# A nanobody interface on a SpoIIAA-like protein

The surface that the nanobody covers on this SpoIIAA-like protein from Pseudomonadota is largely helical. An exposed tryptophan and several aliphatic side chains lie there, bordered by charged residues and a strand. All structures and binding outcomes described here are predictions drawn from modeled complexes, not measurements.

Target sequence: MIAILPAPPHLAAFRFDGLLSGEDFDVCVGEVERRLATQPRINLFCDMTRHGGITLDALAKDMRYAFGHFGELGRYARCAIVTDRPWIAAIAGVEDAMLSHTEMRCFAPAQREAAMAWAREVPSGPR

Starting nanobody: QVQLQESGGGLVQAGGSLRLSCAASGRTDGLEAMAWFRQTPGKEREFVAAIDWGDDYKLYADSVKGRLTISRGNAKNTVSLQMNVLKPDDTAVYYCAAFIDEDNRIKFYWGQGTQVTVSS

Residues are numbered sequentially along each chain, without an antibody numbering scheme. Substitutions are always in the binder. Each mutant is built from and compared with the parent sequence, the best design so far, which changes only when a mutant surpasses it.

## The patch around target R85 and W87

The first mutant is D52->M/D101->T/F108->R. Binder D52, in CDR2, forms a salt bridge with target R85 and both touches and hydrogen-bonds to W87. In CDR3, D101 grazes target Q111 and F108 rests on V94. The predicted binding call is a large loss. No reliable complex emerges, so new contacts cannot be read. Methionine cannot replace the polar bonds of D52, which makes it a plausible cause.

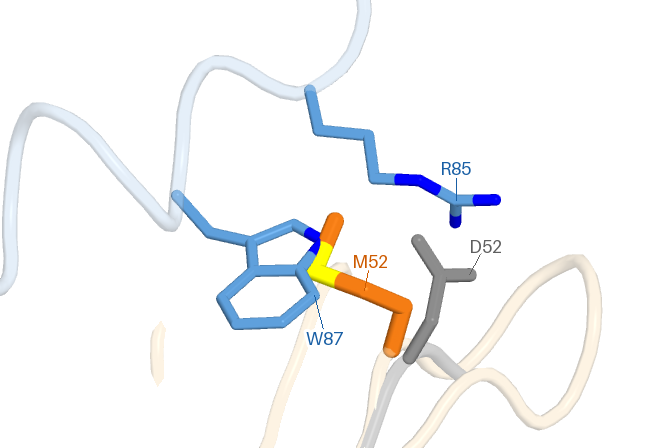
D52->M beside target R85 and W87, with the old side chain gray, the new one orange and target residues blue. Each close-up shows one of several predicted models, with close polar atoms joined by dashes; a bond that most other predictions lack is treated as absent in the text.

D52->E/D55->S alters two CDR2 aspartates, both paired with target R85. The expected effect is that binding gets neither stronger nor weaker. E52 keeps the salt bridge and the hydrogen bond to W87, S55 makes no lasting contact, and binder E32 settles against W87. An acid at position 52 apparently suffices for the arginine.

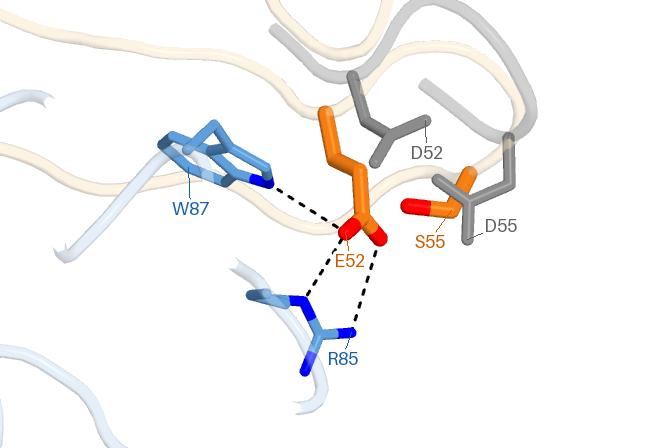
D52->E and D55->S with target R85 and W87.

D52->Y/F99->V changes the same acid along with a CDR3 phenylalanine that lies against target W87, A90 and I91. The pair is predicted to impair binding severely, and the model finds no dependable placement. Tyrosine removes the charge facing R85 while valine shortens a hydrophobic contact; either could be responsible.

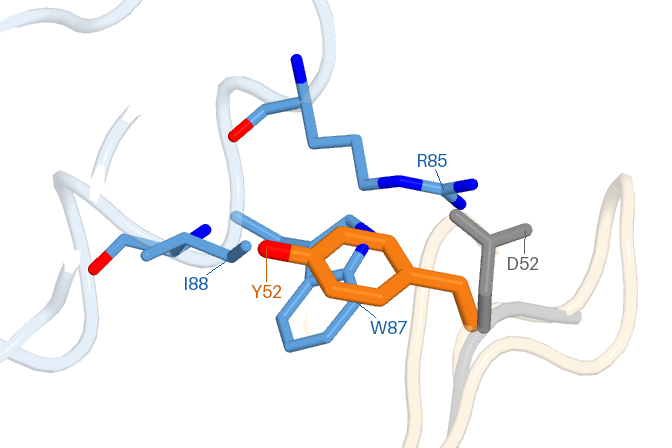
D52->Y with target R85, W87 and I88.

In E32->Y/D55->F/L59->Y, the old residues are a CDR1 glutamate that brushes target W87, the aspartate paired with R85, and a CDR2 leucine against W87 and I88. This mutant is expected to bind far less tightly than the parent sequence. Its docking is uncertain. Since D55 already appears replaceable, crowding by the new rings seems a better explanation than the lost salt bridge.

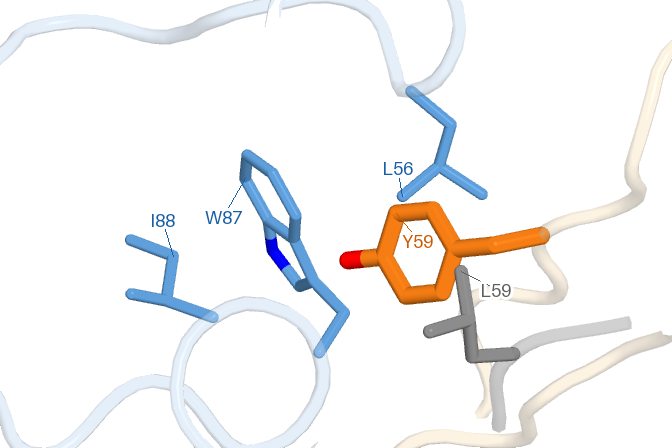
L59->Y with target L56, W87 and I88.

## The CDR residues along the target helix

A33->S/D52->S/I106->L involves all three CDRs. Binder A33 touches target W87, D52 bridges R85 and W87, and I106 contacts P86, A90 and C106. The computed call is a large loss, with no trustworthy pose. Removal of the acid at 52 recurs here, although the other substitutions may also disturb the packing.

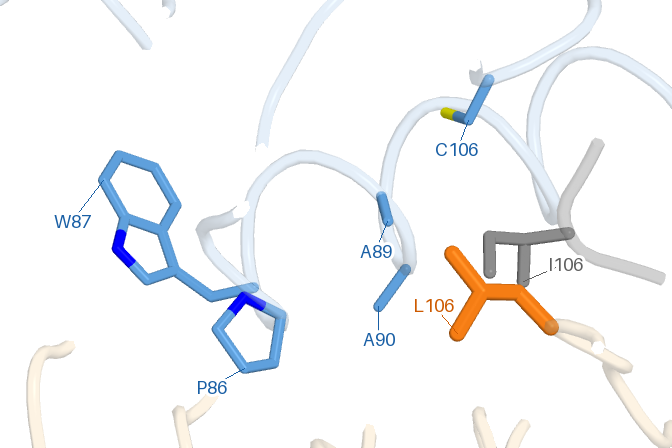
I106->L with target P86, W87, A89, A90 and C106.

Next comes A50->L/Y57->F/R105->K. In CDR2, A50 touches target W87 and Y57 lies against R85 and W87. Binder R105, in CDR3, pairs with target E103 but also abuts the target's own R105. Binding is expected to get much weaker, and no convincing complex forms. Two substitutions are conservative, so suspicion falls on leucine, which may not fit where alanine meets the tryptophan.

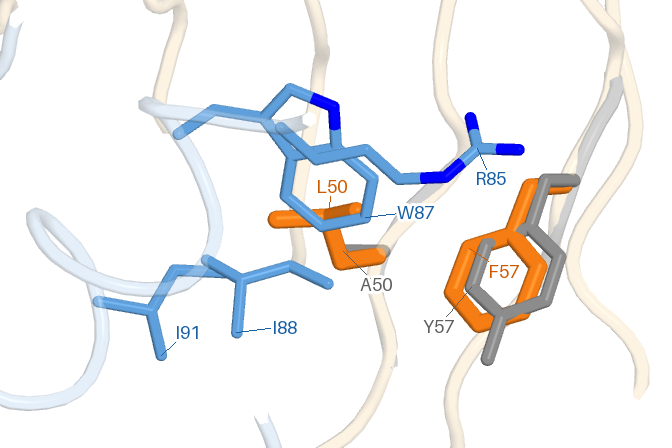
Y57->F and A50->L with target R85, W87, I88 and I91.

A33->M/F99->I replaces two binder residues that touch target W87, the second also reaching A90 and I91. It is predicted to impair binding greatly, and the binder's position is unresolved. Methionine may overfill the alanine's space, or isoleucine, branched near the backbone like valine, may suit position 99 poorly.

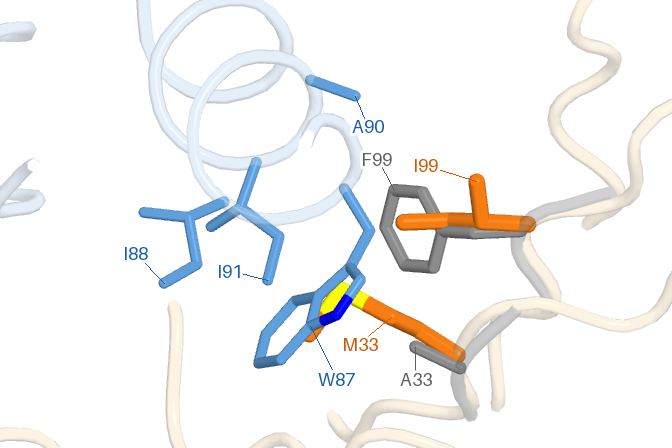
F99->I and A33->M with target W87, I88, A90 and I91.

D55->I/F99->L/R105->S removes the binder's salt bridges from D55 to target R85 and from R105 to E103, and swaps the ring lying on W87, A90 and I91. This mutant is modeled as binding about as tightly as the parent sequence. I55 has no stable partner, S105 touches target R105, and L99 retains W87 and I91. Binder E32, Y57 and F108 gain contacts with W87, I88 and A90, respectively. Neither the salt bridges nor the ring at 99 appears essential, but the parent sequence stays.

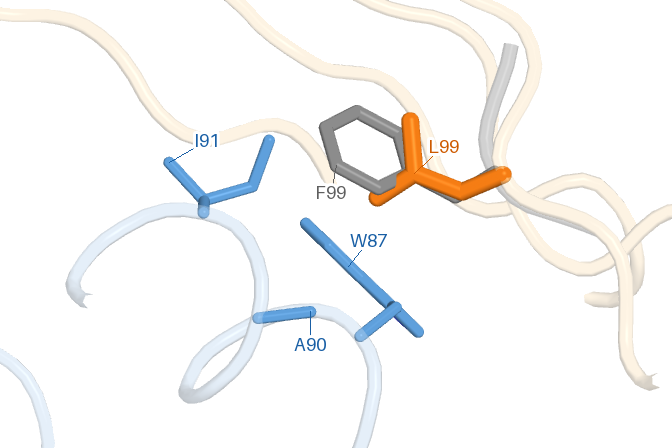
F99->L with target W87, A90 and I91.

## CDR2 opposite target W87 and I88

Y57->Q/L59->R changes the tyrosine against target R85 and W87 and the leucine against W87 and I88. The predicted call is a large loss. Without a credible pose the cause is uncertain, but arginine would bring a charge onto a nonpolar patch near target R85.

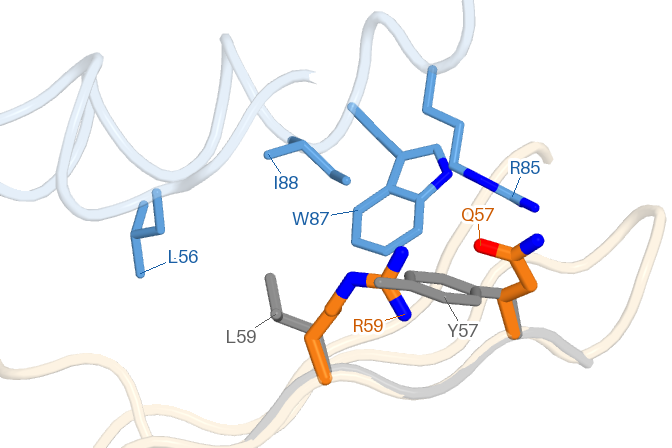
L59->R and Y57->Q with target L56, R85, W87 and I88.

Y57->M/L59->K revisits those positions and their contacts with target R85, W87 and I88. The computed effect is that binding gets much weaker, and again no firm placement results. Position 57 remains hydrophobic this time, which strengthens the inference that positive charge at 59 is poorly tolerated.

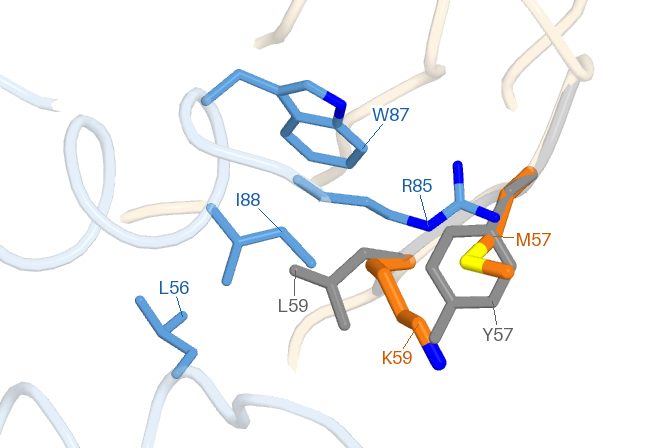
L59->K and Y57->M with target L56, R85, W87 and I88.

A50->R/Y57->D puts charges in place of two binder residues touching target W87, the tyrosine also meeting R85. It is expected to impair binding heavily and yields no reliable complex. Aspartate might complement R85, but arginine, like leucine before it, may be too large for position 50.

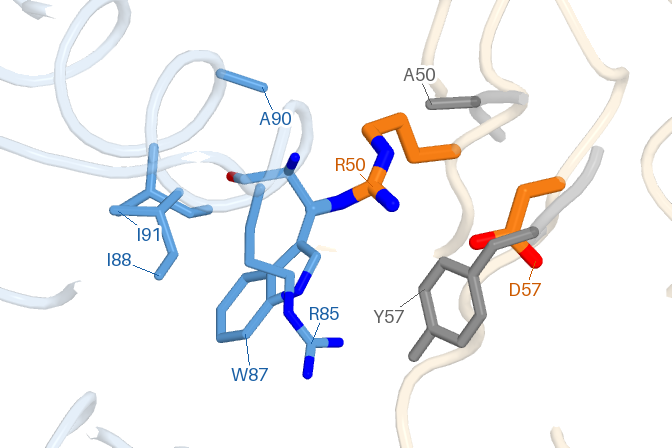
A50->R and Y57->D with target R85, W87, I88, A90 and I91.

## CDR3 and CDR2 across the helical face

F99->A/R105->K/F108->R lies wholly in CDR3. Binder F99 covers target W87, A90 and I91, R105 sits by target E103 and R105, and F108 touches V94. This mutant is predicted to bind more tightly, and it becomes the parent sequence.

The pose shifts. A99 still touches W87 and I91, while K105 only skims the target. R108 lies along A90 and I91, hydrogen-bonds to the I91 backbone and forms a salt bridge with D96. Binder E32 gains W87 and A35 gains I91, whereas F37 loses V94, Y57 loses W87, and F47 loses its backbone hydrogen bond to E95. The smaller residue at 99 may allow the binder to reseat with arginine as a polar anchor, though no substitution is isolated. F108->R also appeared in the first mutant, so it does not guarantee a gain.

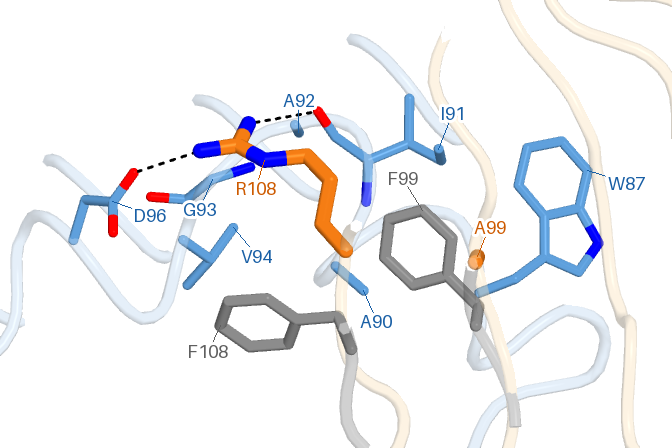
F108->R and F99->A with target W87, A90, I91, V94 and D96.

D52->S/Y57->W/R108->W replaces the acid at target R85 and W87, the tyrosine against R85, and the arginine bonded to I91 and D96. The computed call is a large loss, and no pose can be trusted. Giving up polar anchors in both CDR2 and CDR3 while adding bulk plausibly accounts for it.

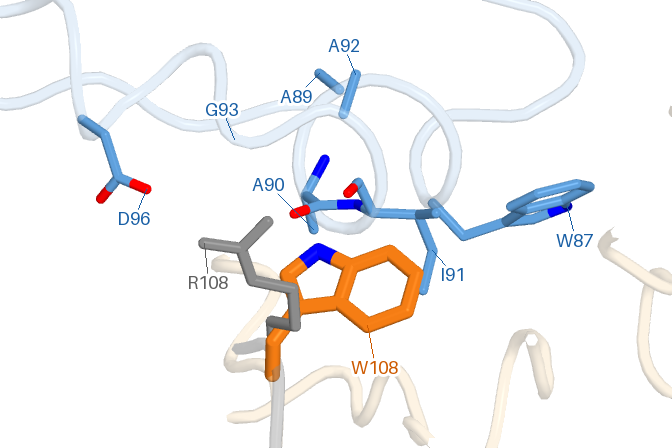
R108->W with target W87, A90, I91 and D96.

Y57->R/A97->G changes the tyrosine beside target R85 and an alanine at the base of CDR3 that scarcely reaches I91. The expected effect is that binding gets weaker. R57 still touches R85, placing like charges together, and G97 has no persistent contact. Binder F47 trades target I91 for L56, and binder L59 gains W87 and I88. Repulsion is a reasonable explanation, although glycine could also loosen the loop.

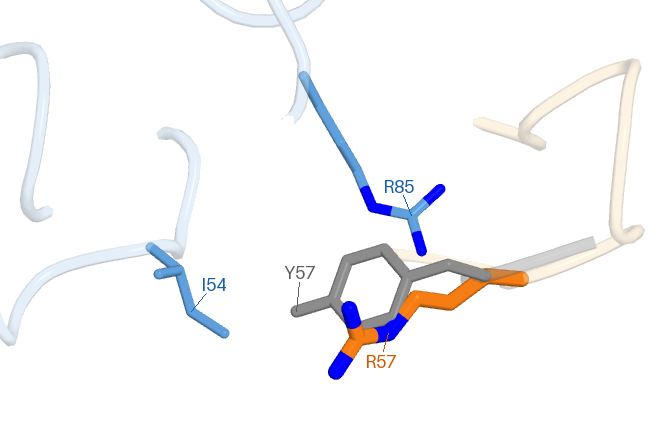
Y57->R with target I54 and R85.

Y57->Q/A99->L alters that tyrosine at target R85 and the alanine touching W87 and I91. It is predicted to improve binding greatly, and it is carried forward as the parent sequence. Q57 meets target L56, and L99 holds W87 and I91. Binder E32 gains P86 and L59 gains L56 and W87. Meanwhile A35 loses I91, and R108 loses its A90 contact and its hydrogen bond to I91.

Leucine may fill the space against the helix better than alanine, though the credit cannot be divided. Glutamine's presence here also suggests that L59->R was the greater liability in their earlier pairing.

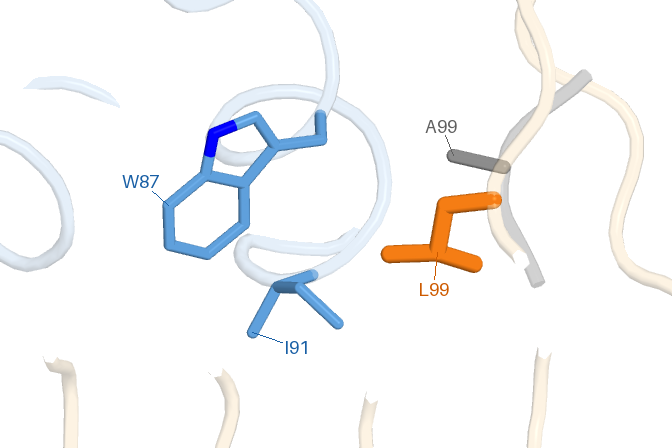
A99->L with target W87 and I91.

## The target strand and the CDR2 edge

In W53->Q/N104->F, the CDR2 tryptophan has no regular target contact. Binder N104, in CDR3, lies against target R105 and F107 and hydrogen-bonds to the C106 backbone. The mutant is expected to bind more tightly than the parent sequence, which it replaces. Q53 also stays clear of the target. F104 keeps the R105 and F107 contacts and the backbone-to-backbone bond with C106, giving up the asparagine's additional bond, and binder L59 gains I91. A ring may cover this strand better than an amide, but an indirect effect of Q53 remains possible.

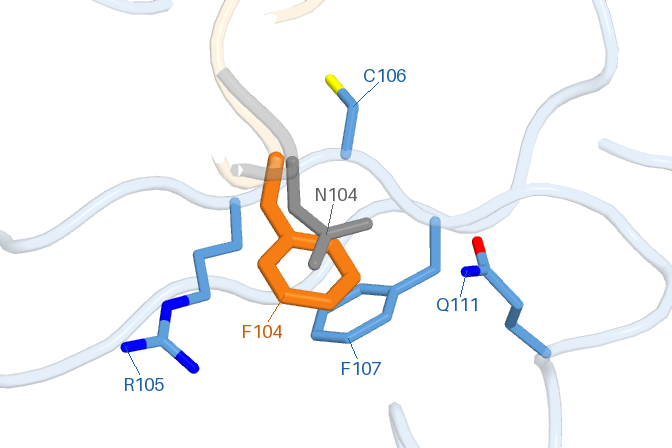
N104->F with target R105, C106, F107 and Q111.

D52->M/Q57->W/K105->R replaces the acid at target R85 and W87, the glutamine now against L56 and R85, and a lysine in faint contact with M104. The predicted call is a large loss, with no dependable complex. As in every mutant lacking an acid at 52, the missing polar bonds are a likely contributor.

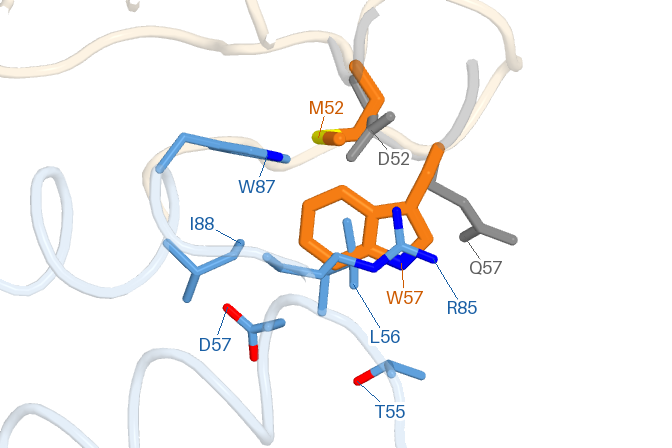
Q57->W and D52->M with target L56, D57, R85, W87 and I88.

## What the target wants from a binder

The best design carries W53->Q/Y57->Q/F99->L/N104->F/R105->K/F108->R. Its interface is modeled with confidence, and it is predicted to bind far better than the starting nanobody.

Final sequence: QVQLQESGGGLVQAGGSLRLSCAASGRTDGLEAMAWFRQTPGKEREFVAAIDQGDDQKLYADSVKGRLTISRGNAKNTVSLQMNVLKPDDTAVYYCAALIDEDFKIKRYWGQGTQVTVSS

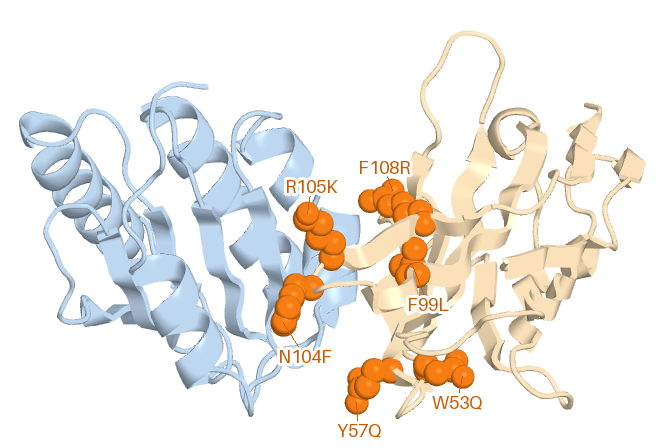
The final complex, with the target pale blue, the binder pale orange and side chains that differ from the start as orange spheres.

The predictions favor a binder that encloses target W87 and covers I91. An acid at binder position 52, aspartate or glutamate, pairs with R85 and hydrogen-bonds to W87, whereas the acid at 55 appears dispensable. Alanines at 33 and 50 fit closely against the tryptophan. Leucines at 59 and 99 span W87 and I91, supported by I106 along the helix and framework F37 and F47 at I91.

Toward the edges, the models favor neutral glutamine at binder position 57, phenylalanine at 104 against the target strand, and arginine at 108, which in the final complex hydrogen-bonds to the backbone of target A90.

They disfavor removing the acid at 52, enlarging 33 or 50, placing positive charge at 57 or 59, and using valine or isoleucine at 99. Because every mutant combines substitutions, these preferences are inferences from recurring patterns.